# Fitting a nanobody to a Nocardia ANTAR domain-containing protein

A binder for this site on an ANTAR domain-containing protein from Nocardia faces mixed chemistry. The target's helices present valine and methionine beside amides, hydroxyls and charged groups. Covering nonpolar surface is generally favorable, but polar atoms that lose their water need new partners.

Every complex described here is a computational model, and every outcome comes from evaluating such models, with nothing measured.

Target sequence: MMTSDETQHIARCVGGDRWVVSWLPGRTLSGQQAVTAMTIAATVSRTEPTEAEWSMLDNMALELGLTAREAVGMVTSEDRDIRQTPRPRRRTLE

Starting nanobody: EVQLVESGGGVVQPGGSLRLSCAASGFTISNYIMYWYRQAAGIERELIASIFDDGRAFYVDSVKGRFTISRDNSENTMYLQMNSLRAEDTGLYYCARSQFDLGRSYPRRRGGYSYWGQGTLVTVSS

Numbering is sequential along each chain, not by an antibody scheme. Each trial mutates the incumbent, the best nanobody so far, and mutations carry forward only when the variant takes its place.

## CDR2 and CDR3 against the helices

Trial 1 combines S50->R, F100->N and R108->S, and ranks worse. In the incumbent, S50 rests against target V35, F100 lies on target N59 and E63, and R108 has no lasting contact. The variant cannot be placed reliably. A long, charged arginine may fit poorly beside valine, though losing the phenyl ring could also matter.

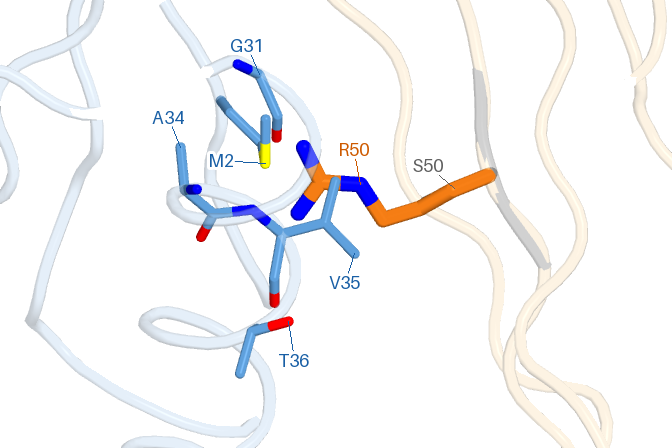
S50->R laid onto the earlier pose near target G31, A34 and V35, with the old side chain gray, the new one orange and target residues blue. These views use one predicted model apiece and draw its polar contacts as dashes; the text follows the consensus of the predictions, so the two can differ.

In trial 2, D54->T, F100->L and S114->T increase predicted affinity and carry forward. Binder position 114, previously without a steady partner, now packs against target Q32 and hydrogen-bonds to it; threonine offers both a methyl and a hydroxyl. L100 keeps target N59 and exchanges E63 for the nonpolar M60. These gains may outweigh the loss of D54's salt bridge to target R46, D101's backbone hydrogen bond to target N59 and L102's packing with target M56.

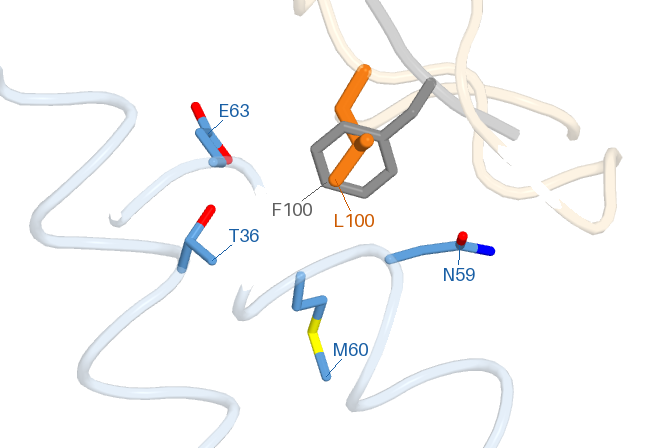
F100->L beside target N59, M60 and E63.

Trial 3 introduces F52->T, L100->V and S105->T, and outperforms in silico, becoming the incumbent. F52 covered target V35 and T39, whereas T52 only grazes T39 and binder F58 picks up V35. V100 retains target N59 but leaves M60, and position 105 loses its faint contacts. Binder R56 also loses its proximity to target R46 in this model, so reduced repulsion may contribute.

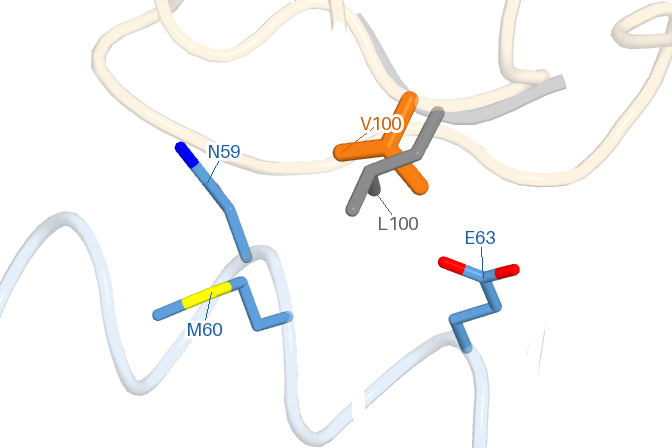
L100->V beside target N59, M60 and E63.

## Around target Q32 and N59

With R104->N and T114->I, trial 4 ranks about the same, and the incumbent stays. The hydrogen bond from position 104 to target N59 survives, as a backbone interaction can. Isoleucine still leans on target Q32 but lacks the hydroxyl to bond with it.

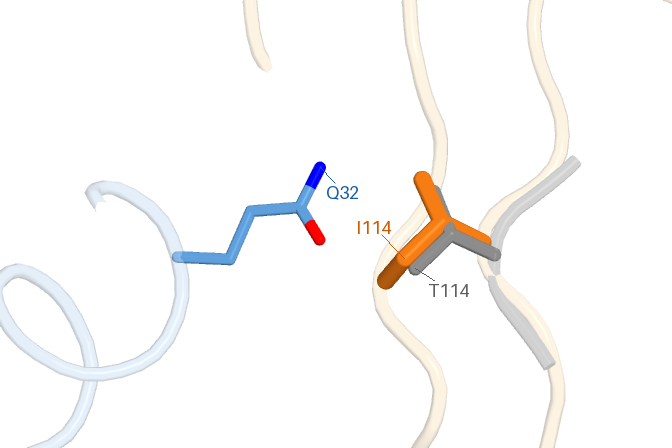
T114->I next to target Q32.

Trial 5, R104->S with T114->S, leaves predicted affinity essentially unchanged and is not kept. The backbone bond to target N59 again persists, while S114 loses steady contact with target Q32. That contact appears dispensable in this combination.

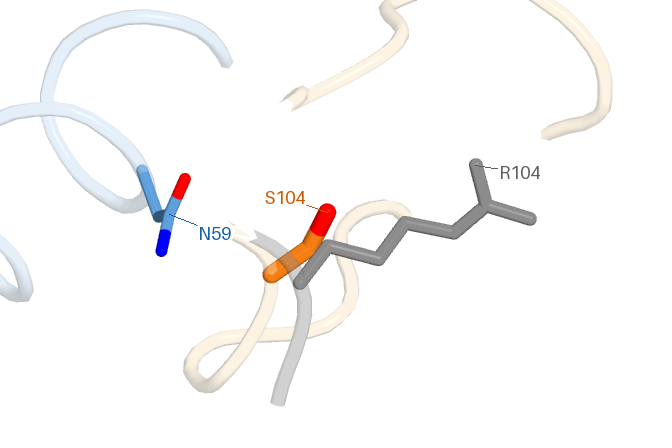
R104->S next to target N59.

For Y59->V and S98->N in trial 6, the predicted effect is neutral, so neither is retained. Both positions are peripheral. Residue 59 still brushes target M1 but leaves M2, and residue 98 adds a light touch on target E63 to that on Q32. Binder R56 again approaches target R46, without evident net cost.

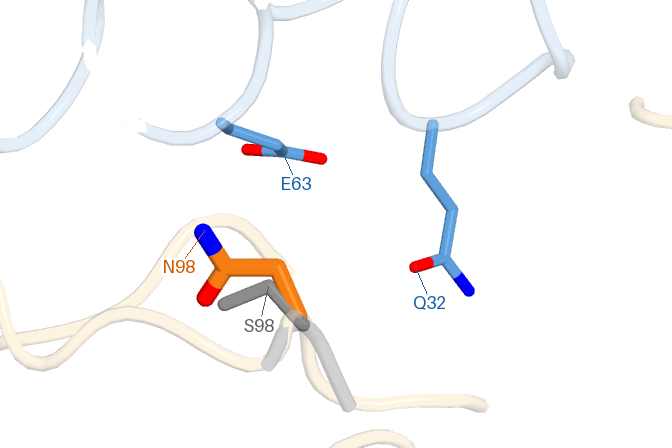
S98->N near target Q32 and E63.

## The surfaces around target V35 and E6

Trial 7 pairs Y35->K with T114->R and ranks far worse. The incumbent's Y35 covers target Q32 and V35, and T114 also engages Q32. No dependable binding arrangement emerges for the variant. Crowding long cations around this neutral patch is a plausible cause, but neither mutation is isolated.

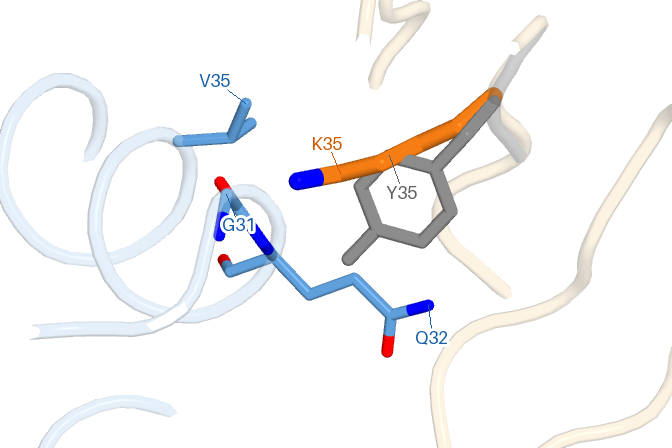
Y35->K superimposed on the earlier pose, near target G31, Q32 and V35.

In trial 8, R56->Y, D101->E and L102->F make predicted affinity much lower. R56 formed a salt bridge with target E6 and lay against A42; tyrosine packs against target S4 and E6 and hydrogen-bonds to S4, but carries no charge. Position 101 loses a faint contact, F102 settles on target M60, and binder P107 gains a backbone bond to target N59. The new contacts evidently do not compensate, and the missing ion pair is one suspect.

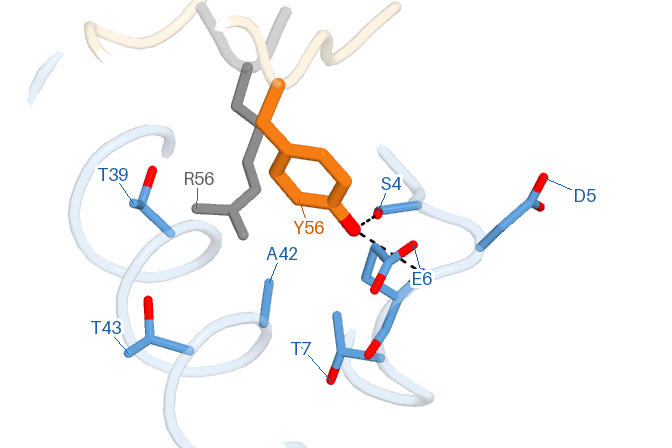
R56->Y among target S4, E6 and A42.

Trial 9 brings Y35->W, R104->Y and R109->F, with a strongly negative predicted effect. The original residues respectively cover target Q32 and V35, bond to N59 through the backbone, and skim L62. Tryptophan may be too bulky, or the new aromatics may disturb CDR3, but the modelled placement is too uncertain to tell.

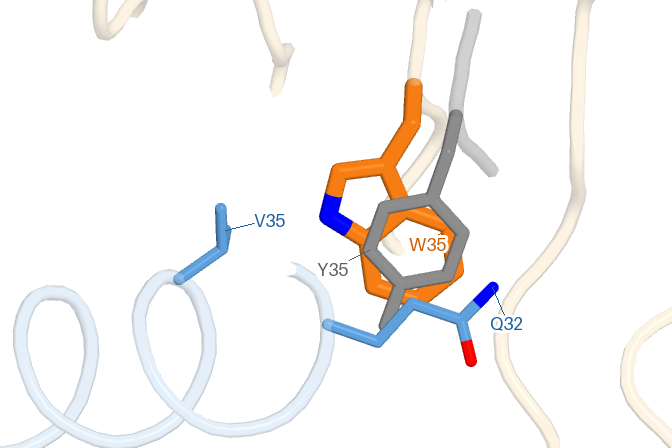
Y35->W beside target Q32 and V35.

Y35->H and V100->K leave trial 10 level with the incumbent, which remains. Histidine preserves packing with target Q32 and V35, suggesting that a modest ring can serve here. K100 only grazes target N59, and binder P107 stops packing against it.

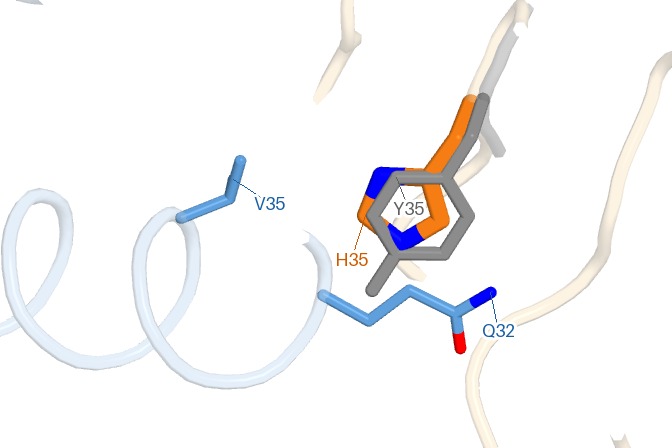
Y35->H beside target Q32 and V35.

Trial 11, R56->Y with V100->Q, underperforms in silico. Y56 touches target E6 but gives up the salt bridge and the A42 contact, while Q100 replaces packing against target N59 with glancing contacts to N59 and L62. Together with trial 8, this suggests that E6 favors a positive partner.

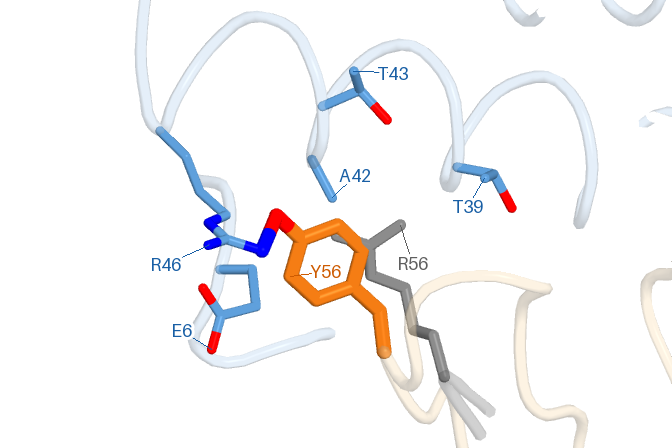
R56->Y among target E6, A42 and R46.

## The rim and its neighboring contacts

Trial 12 makes G103->S and Y113->K, ranks better and supplies the new incumbent. Neither position holds a steady target contact before or after, and binder P107 loses its packing with target N59. The contacts do not explain this gain.

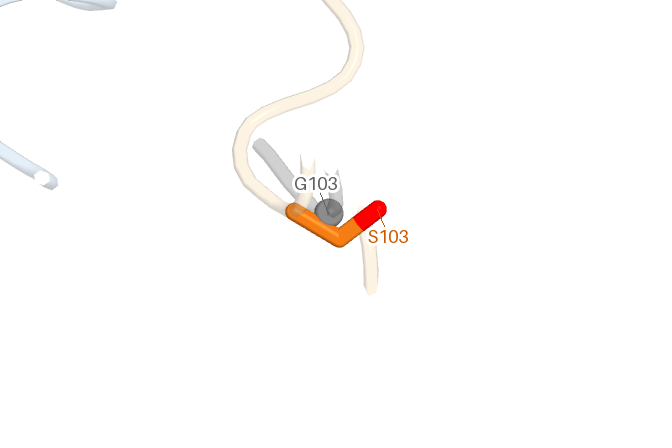
G103->S, with no target residue close enough to draw.

Predicted affinity decreases in trial 13, with Y35->F, R56->T and T114->S. F35 still covers target Q32 and V35, and S114 keeps the Q32 hydrogen bond without the packing. The short T56 scarcely reaches target E6, losing the salt bridge and A42. That seems the likeliest cost, even though threonine removes a like charge near target R46.

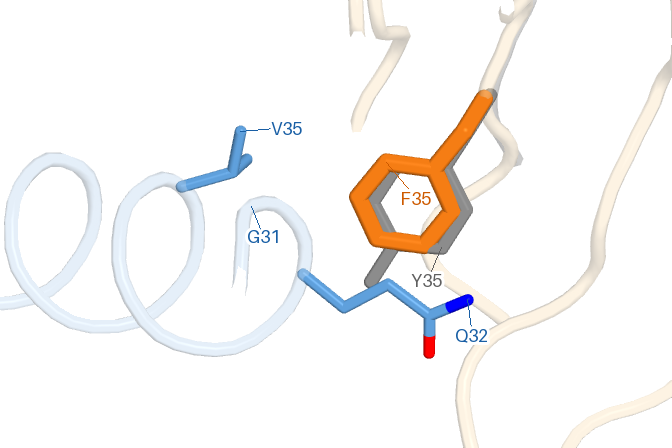
Y35->F beside target G31, Q32 and V35.

Trial 14 applies D53->N and Q99->G; the predicted effect is positive, and both are kept. Position 53 still just brushes target M56, and position 99 loses its slight contact with target Q32. Elsewhere, binder L102 gains packing with target M60, and R104 adds a backbone bond to target S55. Glycine's flexibility might let CDR3 settle, although removing the aspartate's charge could also help.

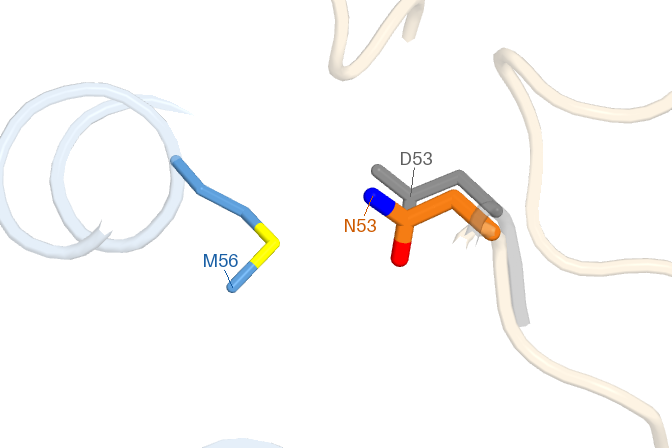
D53->N near target M56.

## The methionine and threonine surfaces

In trial 15, F58->I, R104->T and T114->I give lower predicted affinity. F58 spanned target V35, M38 and T39, whereas isoleucine meets M2 instead. Position 104 loses its bond to target S55, and I114 scarcely meets target Q32, though binder Y37 gains a bond there. Since T114->I was tolerated in trial 4, suspicion falls more on the other mutations.

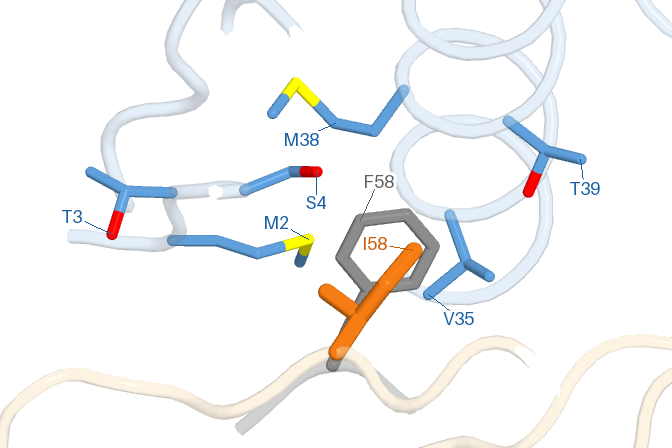
F58->I among target M2, V35, M38 and T39.

Trial 16 tests I33->L and R108->F, and ranks worse. Leucine turns light contacts with target V35, T36 and T39 into packing against T36, while position 108 remains without a partner. Binder R104 loses its bond to target S55, which may outweigh the local gain.

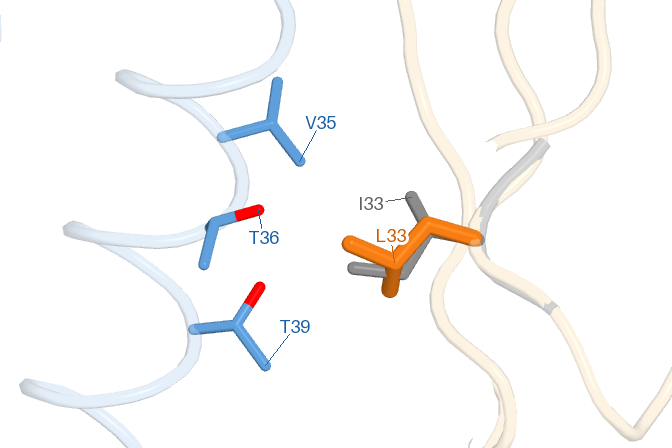
I33->L near target V35, T36 and T39.

With N53->M and R110->T, trial 17 underperforms in silico. M53 packs against target M56, which asparagine only skimmed, and binder L102 gains target N59. Position 110 has no steady contact either way. The added packing leaves the decline unexplained.

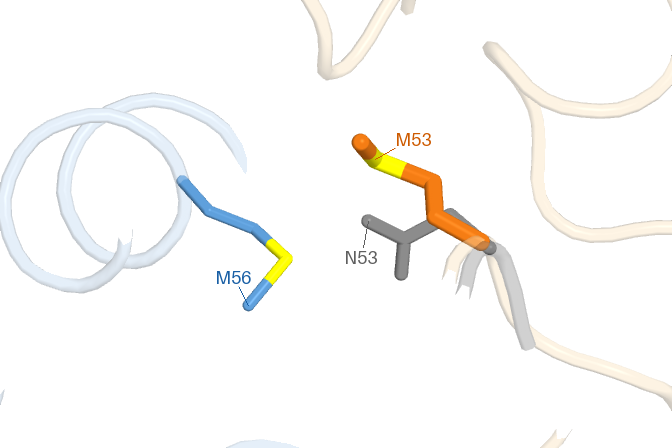
N53->M near target M56.

Trial 18 combines F58->V and T105->H, and predicted affinity decreases sharply. Valine reaches target M2 and M38 but abandons V35 and T39, and position 105 loses its light touch on target S55. Binder Y37 switches from target D17 to Q32, and V60 leaves target W19, while N53 gains target M56 and A57 forms a backbone bond to target S4. Such scattered changes suggest that the nanobody shifts, perhaps for lack of the ring.

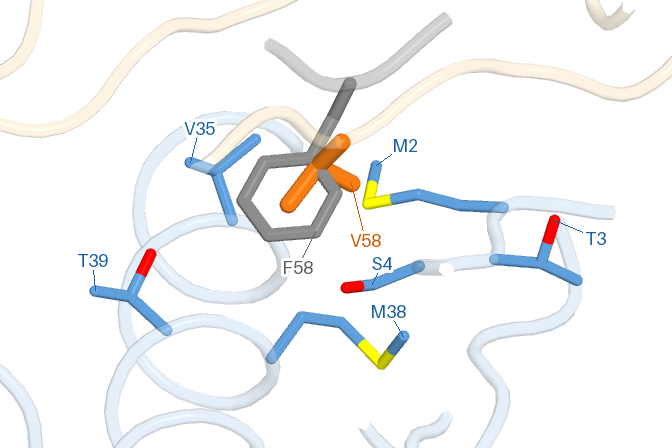
F58->V among target M2, V35, M38 and T39.

## The interface as a whole

The best design comes from trial 14 and ranks far better than the start, with a confidently predicted interface. It carries F52->T, D53->N, D54->T, Q99->G, F100->V, G103->S, S105->T, Y113->K and S114->T.

Final nanobody: EVQLVESGGGVVQPGGSLRLSCAASGFTISNYIMYWYRQAAGIERELIASITNTGRAFYVDSVKGRFTISRDNSENTMYLQMNSLRAEDTGLYYCARSGVDLSRTYPRRRGGKTYWGQGTLVTVSS

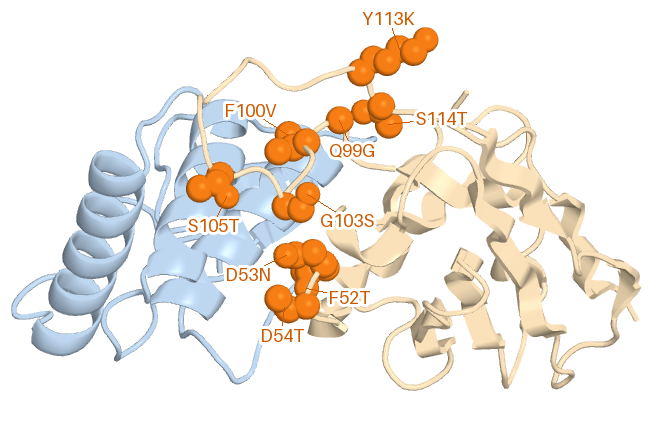
The final complex, with the target pale blue, the binder pale orange and side chains that differ from the start as orange spheres.

Because mutations came in groups, preferences at single positions are inferences. The predictions favor an aromatic ring at binder position 58 across target V35, M38 and T39, arginine at 56 opposite target E6, and a modest ring such as tyrosine or histidine at 35 over target Q32 and V35. Small binder residues S50 and T52 fit against the same helix. The unmutated framework adds Y37 against target D17, L47 and V60 against target W19, and D61 and K64 along the target's N-terminus.

In CDR3, the models favor compact, nonpolar V100 against target N59 and E63, and L102 against target M56 and M60. Position 104 bonds through its backbone and accepts asparagine or serine, while T114 suits target Q32 without appearing essential. The predictions argue against smaller aliphatic residues at binder position 58, neutral residues at 56, and combinations that put long cations or extra bulk beside target Q32 and V35.